Researcher: The target is an oxidoreductase from Nocardia.

Target sequence: MRAHPTAFGWIALEVSRWPEGDKAAIRRLARHLGYRLYWPRPSVLPLIDQIRSADVDAVLTPSPAHLDMIQLNAIMSIADVETLHPRLSFARWATTHGQR

Starting binder sequence: SVASLRALRERIIEENPNIPDLFVRFMDKIIEFAEEHGPDDSPSDEQARREAEDALRWAERGLREFIAAQ

The predicted pose of the binder on its target:
Amino acid sequence: MRAHPTAFGWIALEVSRWPEGDKAAIRRLARHLGYRLYWPRPSVLPLIDQIRSADVDAVLTPSPAHLDMIQLNAIMSIADVETLHPRLSFARWATTHGQR
Amino acid sequence: SVASLRALRERIIEENPNIPDLFVRFMDKIIEFAEEHGPDDSPSDEQARREAEDALRWAERGLREFIAAQ
Repeated sequence: MRAHPTAFGWIALEVSRWPEGDKAAIRRLARHLGYRLYWPRPSVLPLIDQIRSADVDAVLTPSPAHLDMIQLNAIMSIADVETLHPRLSFARWATTHGQR
Repeated sequence: SVASLRALRERIIEENPNIPDLFVRFMDKIIEFAEEHGPDDSPSDEQARREAEDALRWAERGLREFIAAQ
């Protein structure tokens, strides 16, 4: 049984102004938070499907602008999301409550 | 200012009475972030508040796009 949480780093190249710098910052965030970091491979599959398949615990991204809001909501059904600028932590939606 | 961020949140909710909970939670997180940095007027707190404002505007645009897509 794996004891260490895992995360995907996610950088939208069309949004990032300095992808290498964003990657370094995400690596630093993962170390700080204690995640084993993986990078999703280039794929035609939507990110949410890659997250499900890899069963990661979190997605780390430089800012909310690297995702759209519908995508963020879908990810939060199965994983936590962490951002750097601003620095936010989004716990996944509670599924045990059944209503809002 | 944090007060301005709260006012923006209130206006968005008022204008969108069927707003999905995800957007409300997202805005609340942004405001909580800004409040954590808001009492100090240091340069880093000013940057944090600007990042929070940008995130709220991004969320408002995302909400408008979500509603338009329904």

Modeller: Every structure and change in binding here is computed from modelled interfaces rather than measured.

Researcher: Does changing the binder's alanine 55 to aspartate improve the fit with the target?

Modeller: No, predicted binding worsens, so alanine stays. It sits in helix 3 against the target's Pro86, and with aspartate the binder cannot be placed reliably. A charged group probably pays to shed its water beside that nonpolar ring.

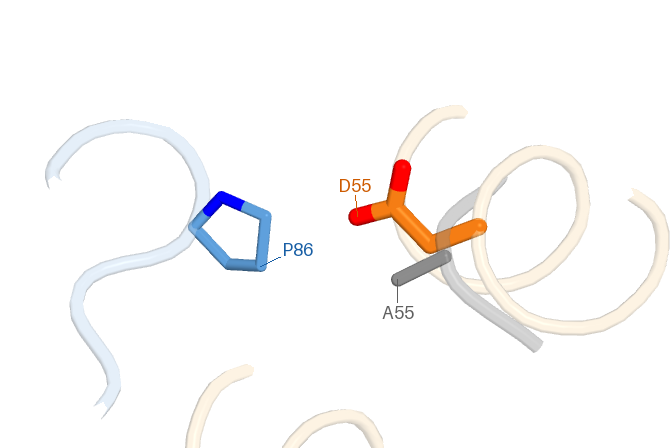
Alanine 55 to aspartate beside the target's Pro86, with the old side chain gray, the new one orange and the target blue. Only one of the repeated predictions is pictured each time, with dashes for its possible hydrogen bonds; a bond that most other predictions lack is treated as absent in the text.

Researcher: Does glycine 62 to glutamine sacrifice binding strength?

Modeller: No, predicted strength improves, and this variant becomes the parent sequence. Glycine, in helix 3, only grazes the target's Met69. Glutamine lies against the target's Asp68 and Met69 and hydrogen-bonds to the Met69 backbone, so it seems to supply both reach and a polar anchor.

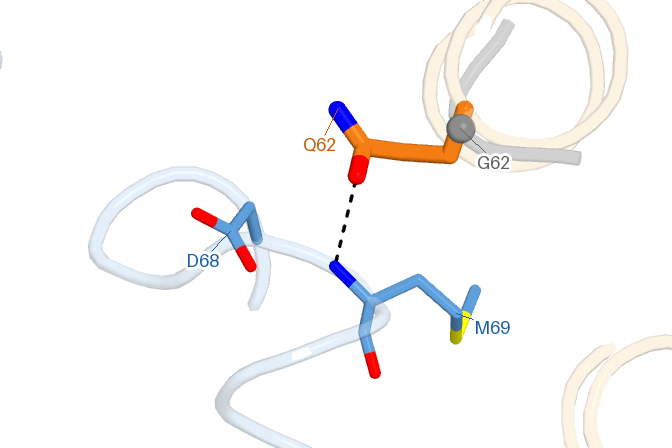
Glycine 62 to glutamine, with the target's Asp68 and Met69.

Researcher: What is the expected outcome of leucine 22 to valine?

Modeller: Binding is likely much improved over the parent sequence, and the edit is carried forward. Leucine, in helix 2, meets the target's Met69 and Asn73. Valine keeps both, adds Leu72 and also rests against Trp93, while the binder's Phe26 gives up Leu72. The shorter, branched side chain may seat more snugly in this largely hydrophobic patch.

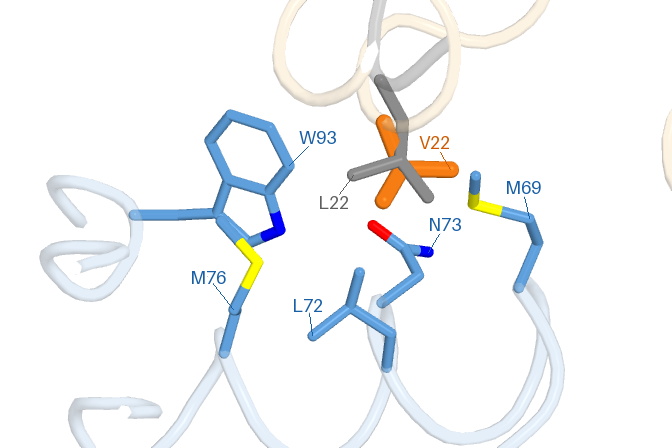
Leucine 22 to valine, with the target's Met69, Leu72, Asn73, Met76 and Trp93.

Researcher: Is phenylalanine 26 to leucine affinity-enhancing, affinity-reducing or affinity-neutral?

Modeller: Strongly affinity-reducing in the prediction, so phenylalanine stays. Either residue reaches the target's Pro64, Met69 and Phe90 from helix 2. With leucine, however, the binder's Ile30 leaves the target's Leu88, and the binder's Gln62 loses its hydrogen bond. The broad aromatic ring may set the spacing that those contacts need.

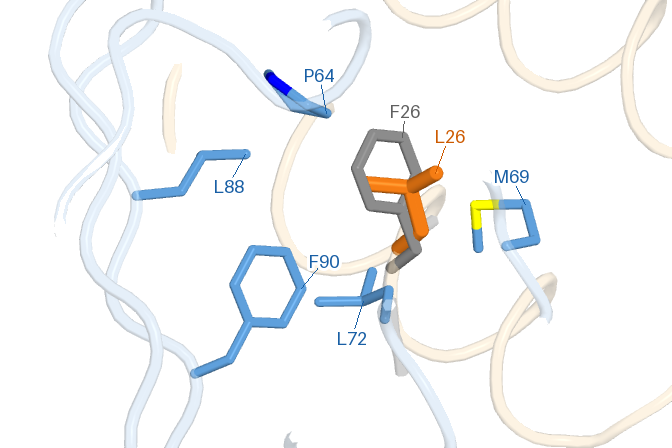
Phenylalanine 26 to leucine, with the target's Pro64, Met69, Leu72, Leu88 and Phe90.

Researcher: Would valine 22 to serine help or hurt the interaction?

Modeller: It is predicted to hurt badly, so valine remains. Valine nestles among the target's Met69, Leu72, Asn73 and Trp93, whereas the serine variant has no dependable docking arrangement. A small polar side chain presumably cannot replace that hydrophobic packing.

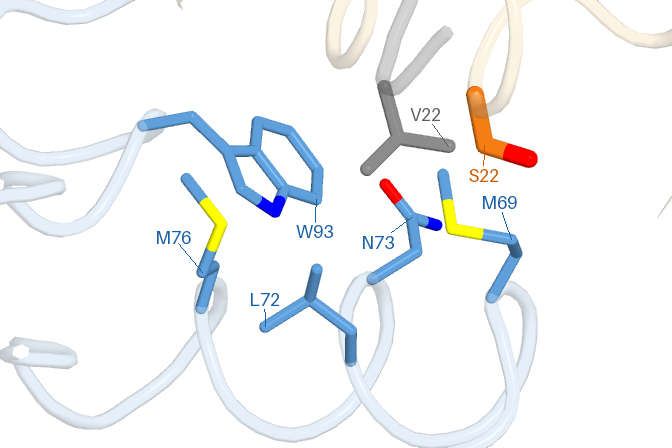
Valine 22 to serine, with the target's Met69, Leu72, Asn73, Met76 and Trp93.

Researcher: Is the serine 4 to alanine variant worse at binding than the parent sequence?

Modeller: No, it is computed to be about equivalent, and serine is retained. Neither residue makes lasting contact with the target from helix 1. Alanine generally favors helices, but that brings no evident benefit here.

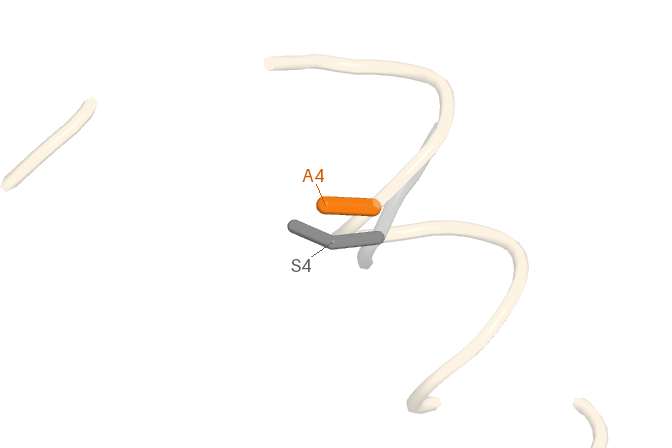
Serine 4 to alanine, with no target residue near enough to draw.

Researcher: Does tryptophan 58 to asparagine improve complementarity?

Modeller: No, modelled binding worsens sharply, and the edit is dropped. Tryptophan extends from helix 3 across the target's Pro64, Ala65, Asp68 and Met69, while asparagine only brushes Ala65. A short amide apparently cannot cover the surface that the large indole ring does.

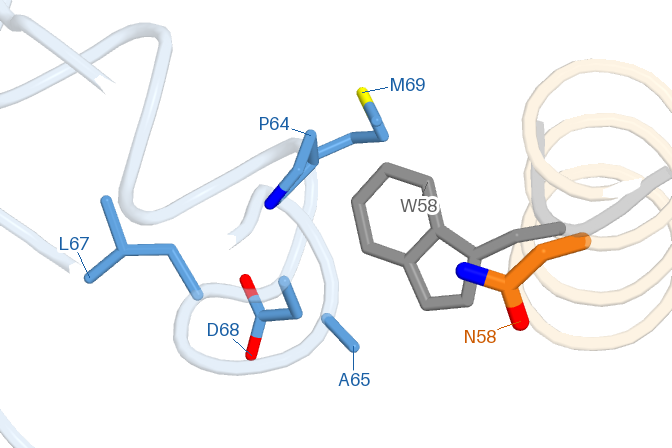
Tryptophan 58 to asparagine, with the target's Pro64, Ala65, Leu67, Asp68 and Met69.

Researcher: Does leucine 8 to arginine cost binding strength?

Modeller: No, predicted strength improves, and arginine joins the parent sequence. Neither residue steadily touches the target from helix 1. The binder's Phe26 gains contact with the target's Leu88, so the effect may be indirect, but the contacts do not show how.

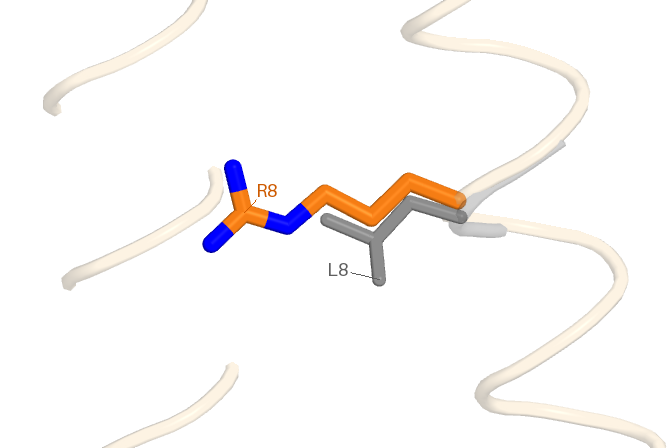
Leucine 8 to arginine, with no target residue near enough to draw.

Researcher: What should we expect from aspartate 45 to alanine?

Modeller: Binding is likely comparable to the parent sequence, which keeps aspartate. This helix 3 position has no stable target contact either way, which may be why its charge matters little.

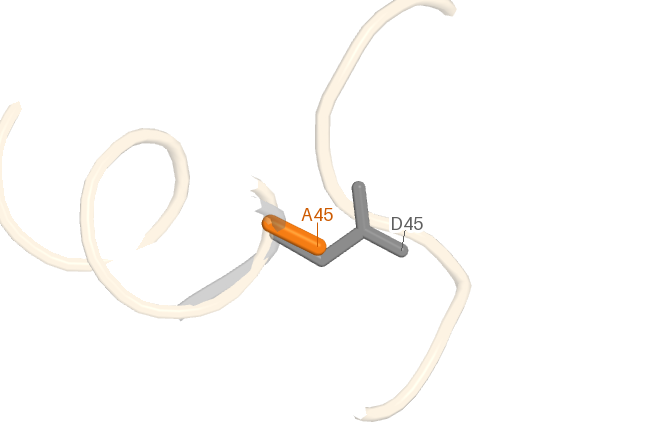
Aspartate 45 to alanine, with no target residue close enough to show.

Researcher: How would you categorise the effect of alanine 59 to tyrosine on affinity?

Modeller: It is predicted to be strongly affinity-reducing, so alanine stays. Alanine skims the target's Met69 from helix 3, and with tyrosine the binder's placement becomes uncertain. The bulky, rigid ring may not fit there.

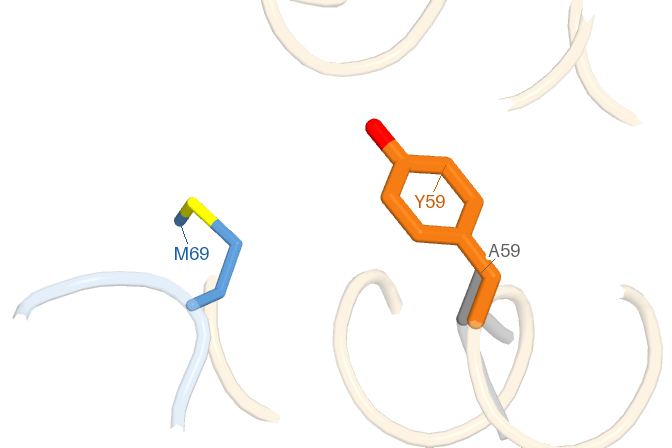
Alanine 59 to tyrosine, with the target's Met69.

Researcher: Would isoleucine 30 to valine help or hurt?

Modeller: Neither, really, according to the prediction, and isoleucine is kept. It rests on the target's Leu88 from helix 2, while valine, one carbon smaller, hardly reaches it. That contact seems able to loosen at little cost.

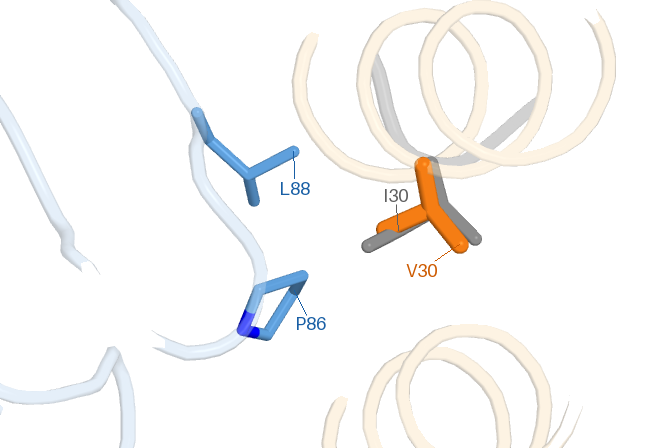
Isoleucine 30 to valine, with the target's Pro86 and Leu88.

Researcher: Does the aspartate 40 to glycine variant bind worse than the parent sequence?

Modeller: No, predicted binding is about equivalent, and aspartate remains. This loop position has no consistent target contact with either residue, so the lost charge and added flexibility appear to be tolerated.

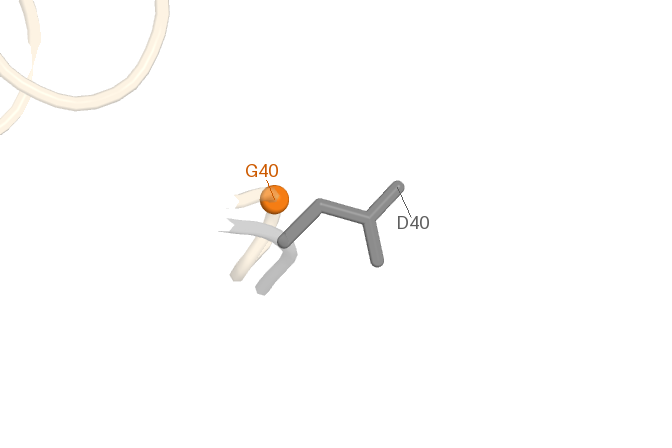
Aspartate 40 to glycine, with no target residue near enough to draw.

Researcher: Does alanine 55 to tryptophan improve the fit at the interface?

Modeller: No, computed binding is essentially unchanged, so alanine stays. Tryptophan keeps the contact with the target's Pro86 and adds Ser63, Pro64 and Ala65. However, the binder's Phe26 and Phe33 lose the target's Leu88, and the binder's Glu51 loses Pro86. The gains and losses plausibly cancel. Since so large a residue is tolerated, the trouble with aspartate here is unlikely to be size.

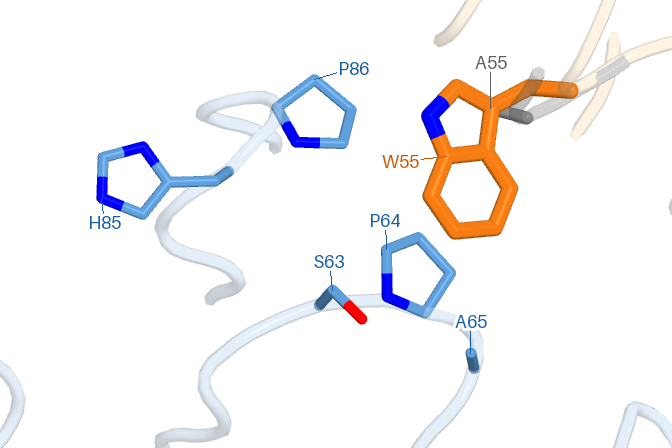
Alanine 55 to tryptophan, with the target's Ser63, Pro64, Ala65, His85 and Pro86.

Researcher: Does alanine 59 to methionine sacrifice binding strength?

Modeller: No, predicted strength is preserved, though the edit is not adopted. Methionine turns a glancing touch on the target's Met69 into fuller packing, but the binder's Phe66 loses the target's Ile70, perhaps an even trade. A flexible chain may fit where tyrosine's ring cannot.

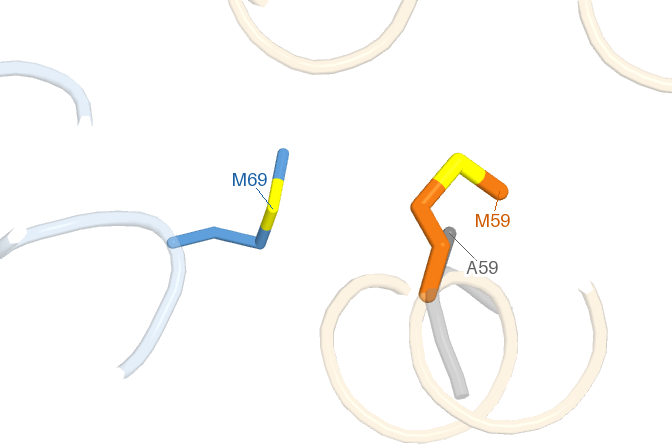
Alanine 59 to methionine, with the target's Met69.

Researcher: What is the expected outcome of glutamine 62 to lysine?

Modeller: Binding is likely much impaired relative to the parent sequence, so glutamine stays. Lysine only grazes the target's Met69, losing the backbone hydrogen bond and the packing against Asp68. The binder's Trp58 also loses Asp68, and its Phe26 loses the target's Leu88. A positive charge near an aspartate apparently cannot replace a well-placed amide.

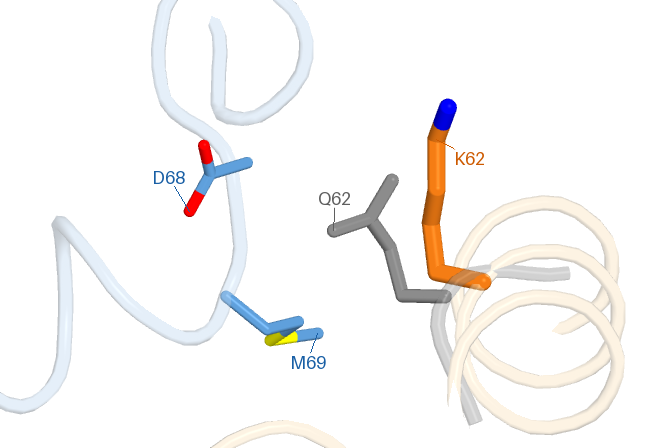
Glutamine 62 to lysine, with the target's Asp68 and Met69.

Researcher: Does isoleucine 31 to leucine enhance affinity, reduce it or leave it alone?

Modeller: It is modelled as affinity-neutral, and isoleucine remains. Although this position lies in helix 2, neither residue steadily engages the target, and the swap preserves size and hydrophobicity.

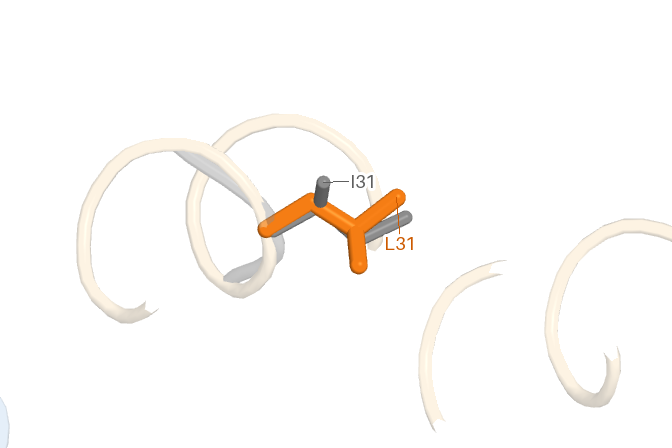
Isoleucine 31 to leucine, with no target residue close enough to show.

Researcher: Would phenylalanine 23 to tryptophan help or hurt?

Modeller: Neither, in the prediction, so phenylalanine is kept. Both rings lie against the target's Met69 from helix 2, and tryptophan also reaches Ile70. The contacts do not explain why that extra reach brings no gain.

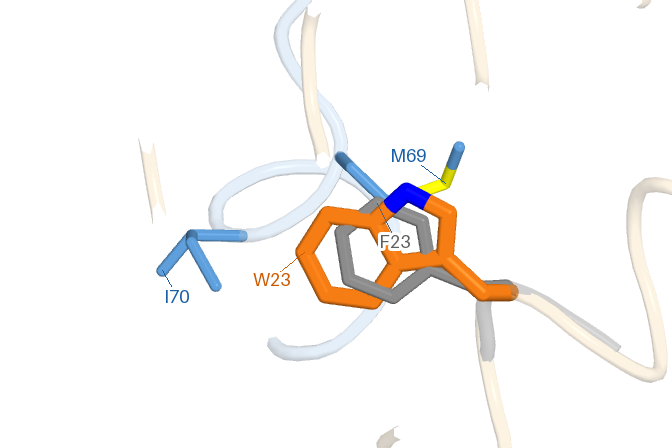
Phenylalanine 23 to tryptophan, with the target's Met69 and Ile70.

Researcher: Which variant is best overall?

Modeller: The one combining glycine 62 to glutamine, leucine 22 to valine and leucine 8 to arginine. Its predicted binding is far better than the starting binder's, and its interface is modelled with confidence.

Final binder sequence: SVASLRARRERIIEENPNIPDVFVRFMDKIIEFAEEHGPDDSPSDEQARREAEDALRWAERQLREFIAAQ

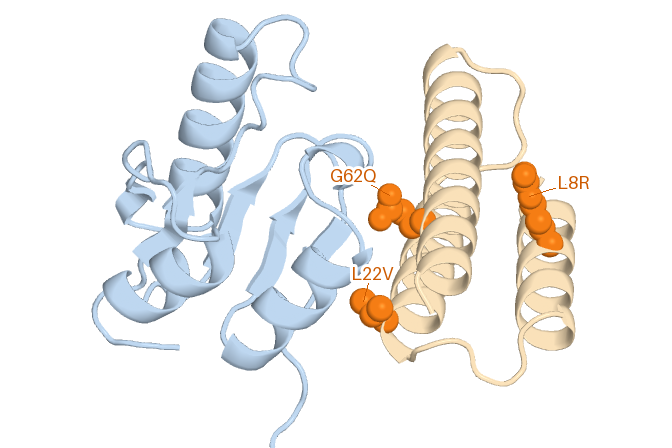
The final complex, with the target pale blue, the binder pale orange and the side chains that differ from the start as orange spheres.

Researcher: What does this target want from a binder?

Modeller: The predictions favor a mostly hydrophobic face on helices 2 and 3, gathered around the target's Met69. The clearest preferences on the binder are a compact, branched valine at 22, an aromatic ring at 26, a broad tryptophan at 58, and a glutamine at 62 that hydrogen-bonds to the target's backbone. Arginine at 8 is also favored, although it lies outside the interface.

Around that core, the binder's Phe23, Ile30 and Phe66 add nonpolar contacts, its Phe33 and Glu51 meet the target's Pro86, and its Lys29 hydrogen-bonds to the backbone of the target's Ser89. Of these, positions 23 and 30 tolerate similar residues, and the others are untested.

The predictions disfavor serine at 22, leucine at 26, aspartate at 55, asparagine at 58, tyrosine at 59 and lysine at 62. Larger side chains at 23, 55 and 59 can add contacts without improving predicted binding, so judge each edit by its effect on the whole interface.